Designing a nanobody against a DUF6968 domain-containing protein

The site on this DUF6968 domain-containing protein from Xanthomonadaceae posed a problem of mixed chemistry. Hydrophobic side chains lay among acidic ones across strands, helices and loops, so a binder had to cover nonpolar surface without burying polar groups that lacked partners. Nothing here was measured: the complexes were predicted, and effects on binding were judged from computed assessments of their interfaces.

Target sequence: MTERIAERSLQYAVRGGGQRKDLVIRIFSPFIVPVGSVNFEVDGVVAGCRWELEGLPEKVSDTTYGADSVQALQLAANIDGVLAALRDKYDFYFRSGEPYFED

Starting nanobody: QVQLQESGGGLVQAGGSLRLSCAASRSIFKYSNTNWYRQPPGMQRELVATIQRGGFTFYADSVKGRFTISRDRARNTVYLQMNSLKPEDTGVYYCNASLGTETPDSDLAYWGQGTQVTVSS

Co-folded model of the target and the binder:
Amino acid sequence: MTERIAERSLQYAVRGGGQRKDLVIRIFSPFIVPVGSVNFEVDGVVAGCRWELEGLPEKVSDTTYGADSVQALQLAANIDGVLAALRDKYDFYFRSGEPYFED
Amino acid sequence: QVQLQESGGGLVQAGGSLRLSCAASRSIFKYSNTNWYRQPPGMQRELVATIQRGGFTFYADSVKGRFTISRDRARNTVYLQMNSLKPEDTGVYYCNASLGTETPDSDLAYWGQGTQVTVSS
């Protein structure tokens, strides 16, 4: 069972001057992947860590895998790359109103 | 804009090998799950292989042991090595980078234009 363990509240707007809207990033507790539940070969334990972005027009979520729960959590928590890739469509802000990314 | 470009397709005899490449216009493979899909003639697109952002790989049962997905993060390129090719492997192969568990038509999924692979008997 996965529980939310971390959250960050931001804002976004559609590029081109749209209204600002709330965006919430959530990270869930890491878990040990059951044997046979994944389609990749592993010689040992694999961990998963689920994350989501709530508030965008499209649902964004995934499970990130690692060699242990620490690695899975570290990879899942590094969402800045995902947000950076989404800058084609959105601008992101801290709740203070400051831009999330510096240009 | 992120753009993906496949290359390496062509005509090959059964039993042969091909190596497909997927180059991205900017660094995205570090933060995405990268997939190869194929669309056989007259059939729906199907997932062939995945390399997850943490390095774990996944293969469809029909290609296990014959295909290998790999990533060169420095060159911003993902590869699909296809060995022991069969006529059933014929189709258009698409590279896809996904930032979440979205549908293929999602704005959060980046697709290449596809490369044709034809395996003759």

Numbering ran sequentially along each chain, not by an antibody scheme, and residues below belong to the binder unless marked as the target's. Each design was built on, and compared with, the working design, initially the starting nanobody.

Design 1. The edits were p.Phe58Lys in CDR2 and p.Asp107Met in CDR3. Phe58 had rested on target Asn39, while Asp107 had made a backbone hydrogen bond to target Glu58 despite their like charges. Predicted affinity was essentially unchanged, and neither edit was kept. The binder's placement was uncertain, so neutral edits could not be told from offsetting ones.

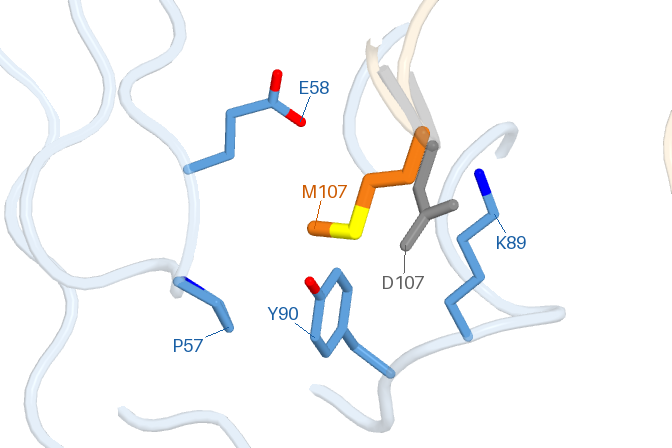
The p.Asp107Met edit, with the old side chain gray, the new one orange, and target Pro57, Glu58, Lys89 and Tyr90 blue. The close-ups each come from a single predicted structure, whose polar contacts are dashed; the text counts only contacts that most of the models share.

Design 2. CDR2 received p.Arg53Leu and p.Phe56Ile. Arg53 had hydrogen-bonded to the backbone of target Leu75, and Phe56 had covered target Phe40, Val42, Val46, Tyr65 and Gly66. The modelled interface deteriorated. No reliable new contacts emerged, but leucine's side chain cannot donate a hydrogen bond, which may have contributed.

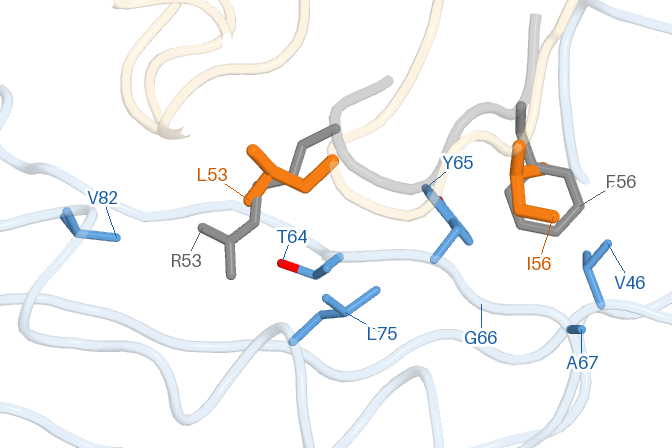
The p.Phe56Ile and p.Arg53Leu edits with target Val46, Tyr65 and Leu75.

Design 3. This combined p.Arg26Ser in CDR1, p.Gly54Ser and p.Phe56Leu in CDR2, and p.Leu99Tyr in CDR3. Arg26 had formed a salt bridge with target Asp88, Gly54 had grazed target Tyr65 and Leu75, Phe56 had covered its hydrophobic patch, and Leu99 had met target Ala85. Predicted affinity decreased. Losing the salt bridge was one plausible cost, although the new geometry was unresolved.

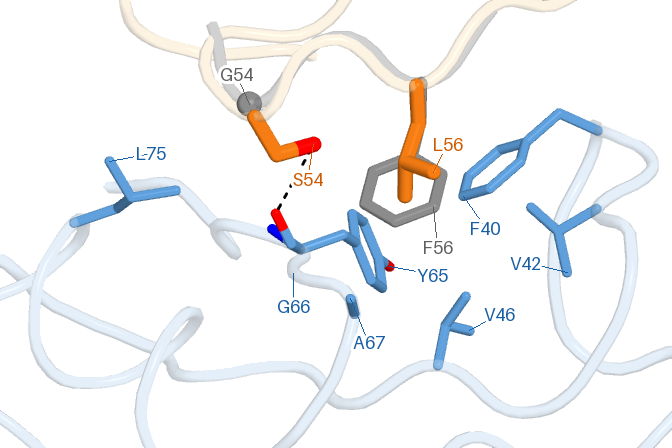
The p.Phe56Leu and p.Gly54Ser edits with target Phe40, Tyr65 and Leu75.

Design 4. CDR3 took p.Leu99Phe, p.Gly100Ala, p.Glu102Asp and p.Tyr110Val. Leu99 had leaned on target Ala85, whose backbone Tyr110 hydrogen-bonded. Gly100 had skimmed target Val60, Ser61 and Asp62, and Glu102 had lacked a consistent partner. Predicted affinity was lower. Without a dependable structure, added bulk and the missing tyrosine hydroxyl were only candidate explanations.

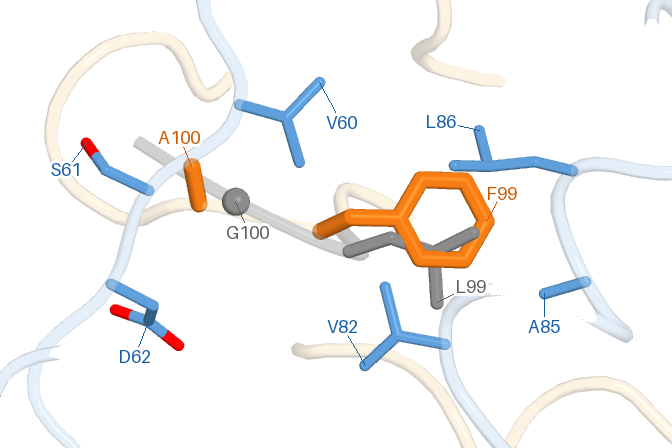
The p.Leu99Phe and p.Gly100Ala edits with target Ser61, Ala85 and Leu86.

Design 5. The edits p.Asn33Val in CDR1 and p.Arg53Phe replaced residues that had hydrogen-bonded to target Asp62 and the target Leu75 backbone, respectively. The pair was expected to reduce affinity. The complex was poorly defined, but nonpolar replacements probably left those polar groups unpartnered.

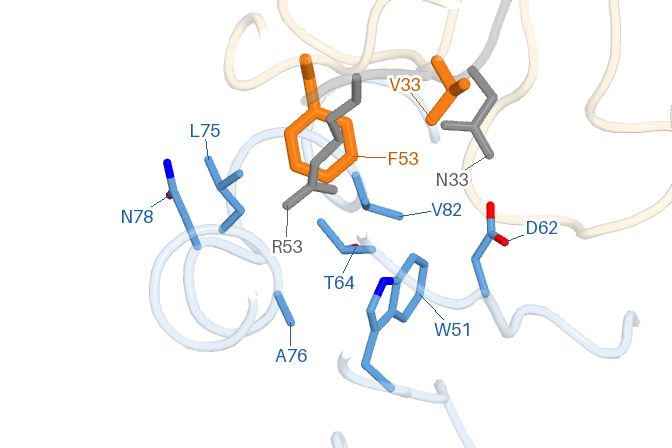
The p.Arg53Phe and p.Asn33Val edits with target Asp62, Leu75 and Val82.

Design 6. Here p.Arg53Ile accompanied p.Phe58Asn, altering the partners of the target Leu75 backbone and target Asn39. The modelled interface deteriorated, and the binder could not be placed securely. Loss of arginine's reach and hydrogen bonding was again a possible cause.

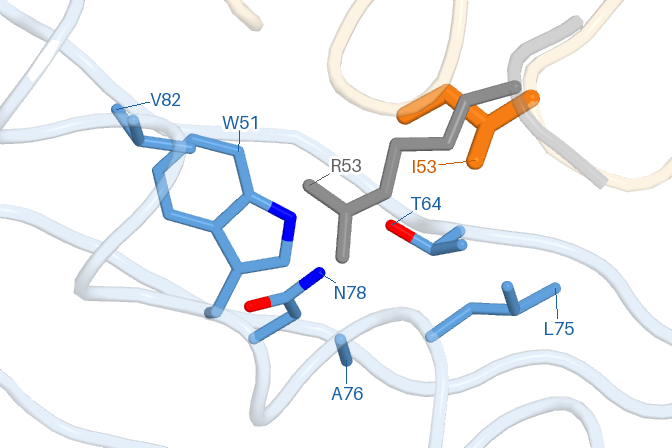
The p.Arg53Ile edit with target Leu75, Ala76 and Asn78.

Design 7. The edits were p.Phe56Val, p.Leu99Ile, p.Thr101Ser and p.Asp107Gly. Phe56 had covered the patch around target Tyr65, Leu99 had met target Ala85, Thr101 in CDR3 had brushed target Ser61, and Asp107 had adjoined target Glu58. Predicted affinity increased, and this became the working design. Val56 lay against target Val45 and Tyr65, Ile99 against target Leu86, and Ser101 hydrogen-bonded to the target Ser61 backbone through both backbone and side chain. Gln52 gained bonds to the backbone of target Thr63 and Tyr65, and Phe58 moved from target Asn39 to Tyr65. Gly107 had no stable partner, and Ser106 lost its bond to target Glu58. Better pairing with the target's strands and less charge repulsion probably outweighed the losses, though no edit was isolated.

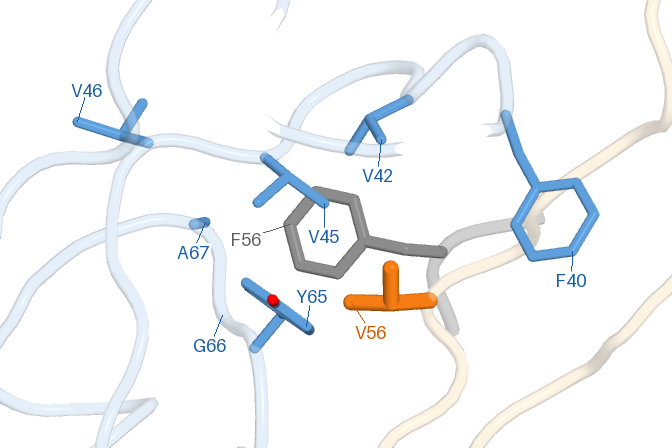
The p.Phe56Val edit with target Phe40, Val45 and Tyr65.

Design 8. CDR3 received p.Gly100Glu and p.Gly107Gln. Gly100 had lightly touched target Ser61 and Asp62, while Gly107 had made no lasting contact. Predicted affinity decreased sharply. No trustworthy arrangement emerged, but glutamate may have crowded the strand and repelled target Asp62.

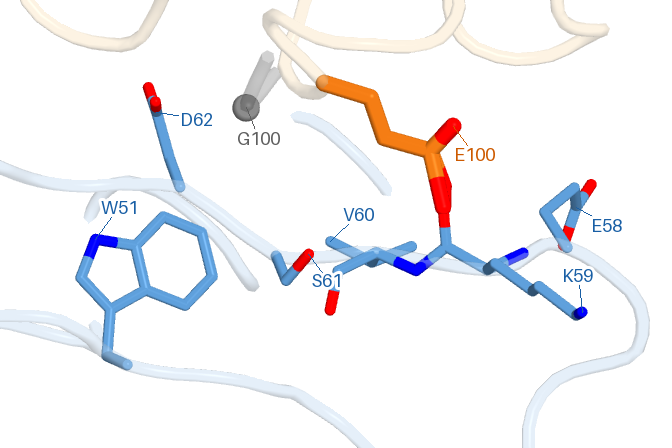
The p.Gly100Glu edit with target Glu58, Val60, Ser61 and Asp62.

Design 9. This carried p.Arg26Pro, p.Arg53Lys, p.Phe58Tyr and p.Ser101Asn. Arg26 had paired with target Asp88, Arg53 and Ser101 had bonded to the target backbone at Leu75 and Ser61, and Phe58 had contacted target Phe40, Val42 and Tyr65. Together the edits were expected to reduce affinity. The new contacts were uncertain, although proline could not have preserved the salt bridge.

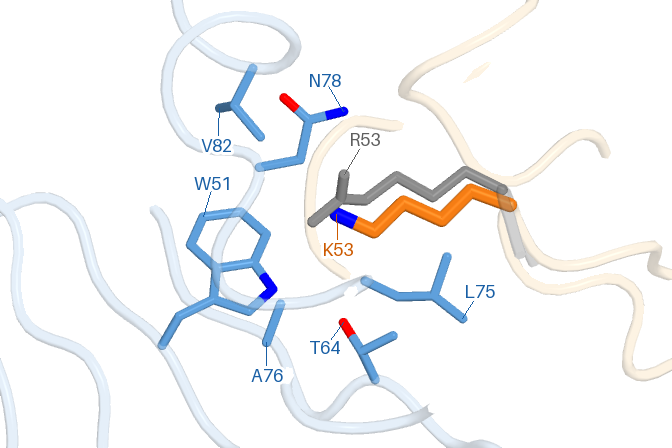
The p.Arg53Lys edit with target Leu75, Ala76 and Asn78.

Design 10. The CDR2 edit p.Tyr59Gln joined p.Gly100Glu. Tyr59 had only grazed target Phe40 and Glu41, as Gly100 had target Ser61 and Asp62. Predicted affinity was much lower, and the binding geometry was unclear. A second large loss with Glu100 pointed toward that shared edit, without proving it responsible.

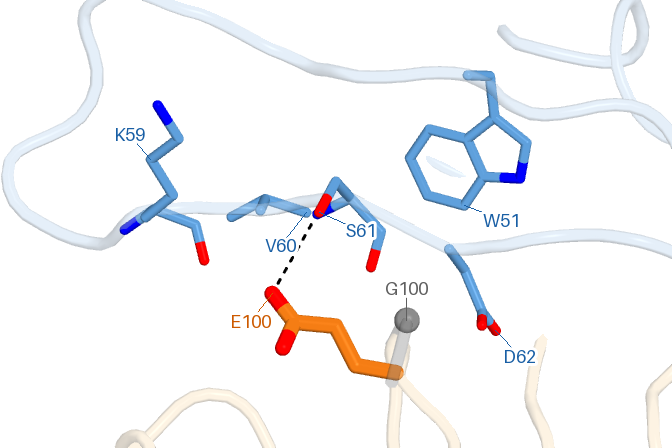
The p.Gly100Glu edit with target Trp51, Ser61 and Asp62.

Design 11. The edits were p.Tyr31Gly in CDR1 and p.Val56Met. Tyr31 had rested on target Gly81 and Ala85, and Val56 on target Val45 and Tyr65. The modelled interface improved, and both edits entered the working design. Met56 reached target Val46, Tyr65 and Gly66, while Gly31 only skimmed the target helix. New hydrogen bonds linked the Val2 backbone to target Asp88, Arg26 to the target Ala85 backbone, and Arg53 to the target Ala76 backbone. Removing the ring may have let the binder settle closer, and flexible methionine may have fitted the patch better.

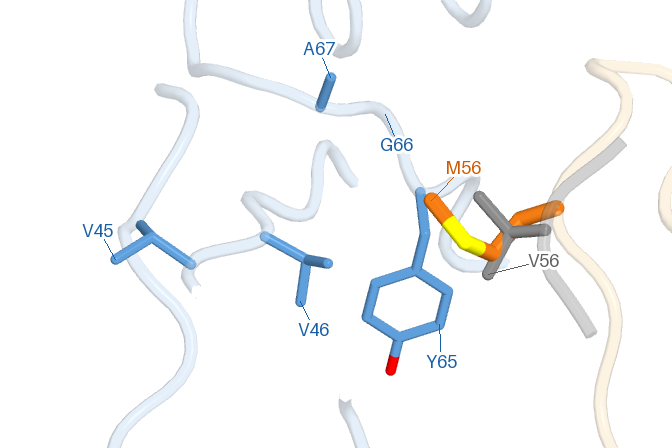
The p.Val56Met edit with target Val45, Val46, Tyr65 and Gly66.

Design 12. This paired p.Gly54Val with p.Leu108Phe in CDR3. Gly54 had brushed target Leu75, and Leu108 had lain against target Glu58 and Leu86. Predicted affinity decreased. Val54 pressed on target Thr64 and Leu75, Phe108 additionally reached target Lys89, and Arg53 bonded to target Thr64. However, Gln52 and Ser101 lost hydrogen bonds to the target backbone at Thr63 and Ser61, and Ser101 left target Asp62. The added bulk seemingly bought packing at the expense of strand recognition.

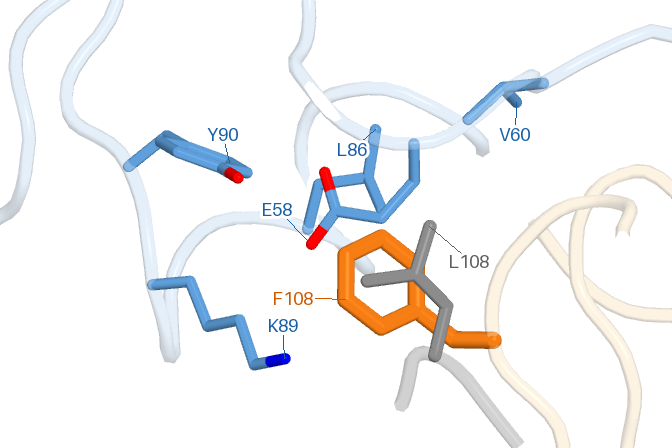
The p.Leu108Phe edit with target Glu58, Leu86 and Lys89.

Design 13. CDR3 took p.Ser101Asp and p.Leu108Val. Ser101 had bonded to target Ser61 and touched target Asp62, while Leu108 had contacted target Glu58 and Leu86. Predicted affinity was higher, making this the working design. Val108 kept both partners, and Asp101 kept the backbone pairing with target Ser61, now joined by Gly100. Glu102 met target Arg50 and Arg26 bonded to the target Ala84 backbone, though Tyr110 lost a bond to target Asp88. The smaller valine perhaps let the loop sit better, offsetting the like charges of Asp101 and target Asp62.

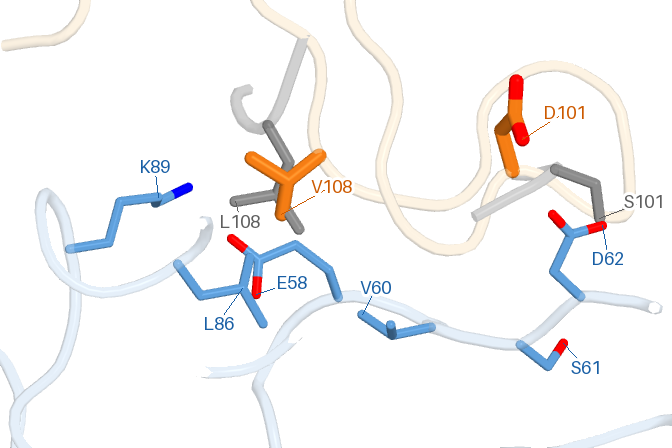
The p.Leu108Val and p.Ser101Asp edits with target Glu58, Ser61, Asp62 and Leu86.

Design 14. The edits were p.Phe58Arg and p.Tyr110Glu. Phe58 had rested on target Asn39 and Phe40, and Tyr110 had bonded to the target Ala85 backbone. The modelled interface deteriorated markedly. Arg58 retained target Phe40, but Glu110 sat near target Asp88. Although Asp101 gained contact with target Asp62, Arg26 lost its bonds to the target backbone at Ala84 and Ala85, as did Arg53 at target Ala76. Charge repulsion plausibly disturbed the fit along the helices.

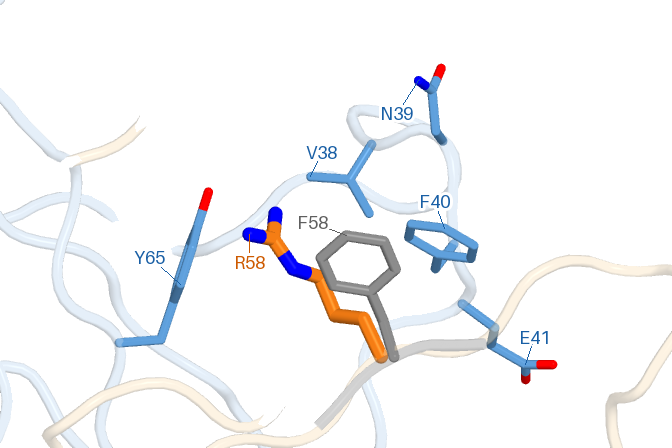
The p.Phe58Arg edit with target Asn39, Phe40 and Tyr65.

Design 15. In CDR3, p.Gly100Ile came with p.Thr103Asp. Gly100 had paired backbone to backbone with target Ser61, and Thr103 had grazed target Lys59. These edits were expected to reduce affinity greatly. No firm placement emerged, but a branched side chain at position 100 could have obstructed that pairing.

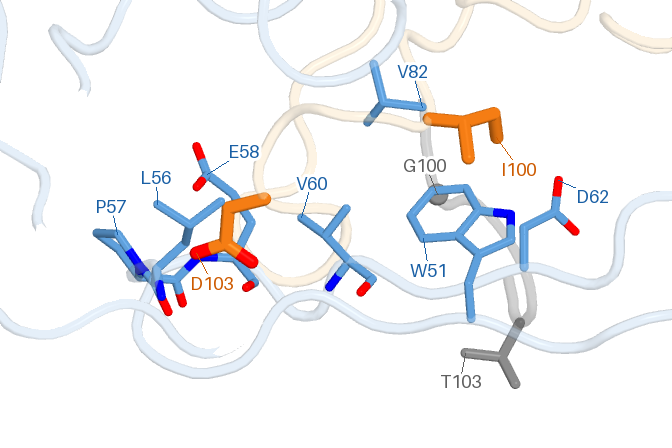
The p.Gly100Ile and p.Thr103Asp edits, overlaid on the working design's pose, with target Trp51, Val60 and Asp62.

Design 16. This combined p.Arg53Trp and p.Ile99Asp. Arg53 had bonded to the target backbone at Leu75, Ala76 and Asn78 and lain on target Val82, while Ile99 had covered target Ala85 and Leu86. Predicted affinity was far lower. The structure was uncertain, but tryptophan probably could not reproduce arginine's bonds, and aspartate likely suited the nonpolar helix face poorly.

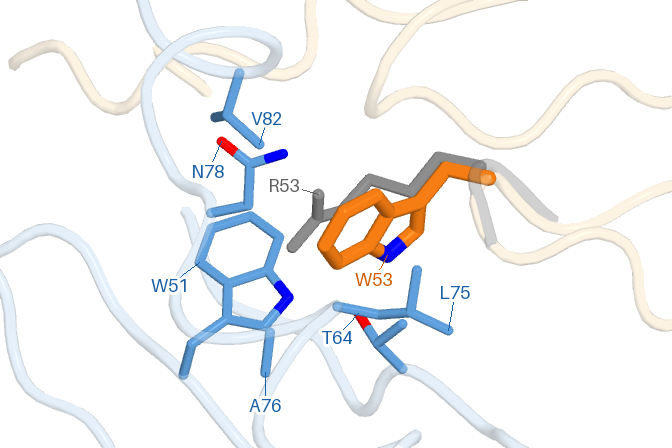
The p.Arg53Trp edit, overlaid on the working design's pose, with target Leu75, Ala76, Asn78 and Val82.

The best overall was design 13, which differed from the start by p.Tyr31Gly, p.Phe56Met, p.Leu99Ile, p.Thr101Asp, p.Asp107Gly and p.Leu108Val. Its predicted affinity was far higher than the starting nanobody's, and its interface was modelled with moderate confidence.

Final sequence: QVQLQESGGGLVQAGGSLRLSCAASRSIFKGSNTNWYRQPPGMQRELVATIQRGGMTFYADSVKGRFTISRDRARNTVYLQMNSLKPEDTGVYYCNASIGDETPDSGVAYWGQGTQVTVSS

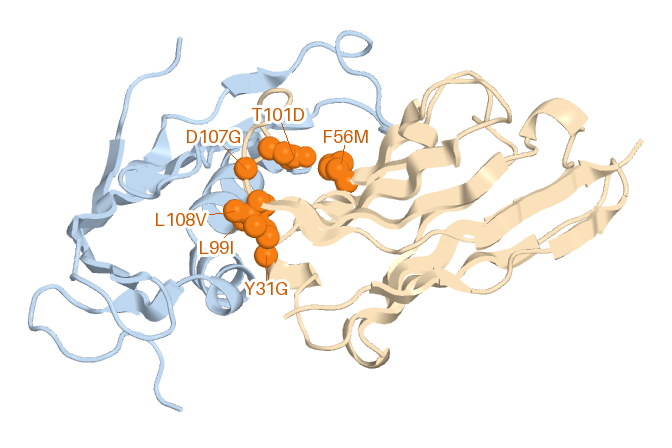
The whole final complex, with the target pale blue, the binder pale orange and side chains differing from the start as orange spheres.

Because edits always came in groups, preferences at single positions remained inferences. The predictions favored a binder that hydrogen-bonded to the target's backbone: Gln52 along a strand, Arg53 around target Leu75, and Arg26 and Tyr110 at target Ala85, with Arg26 also forming a salt bridge to target Asp88. They favored glycine at position 100, in a stretch from 100 to 102 that paired with target Ser61, supported by Glu102 at target Arg50, Asn33 at target Asp62 and Gly107 at the target Lys59 backbone.

For packing, the predictions favored flexible methionine at 56 and phenylalanine at 58 near target Phe40, and compact aliphatic residues at 99 and 108 against target Leu86. They disfavored designs that replaced Arg26 or Arg53, added side chains at 54 or 100, put aromatic rings at 99 or 108, or introduced acids at 99 or 110.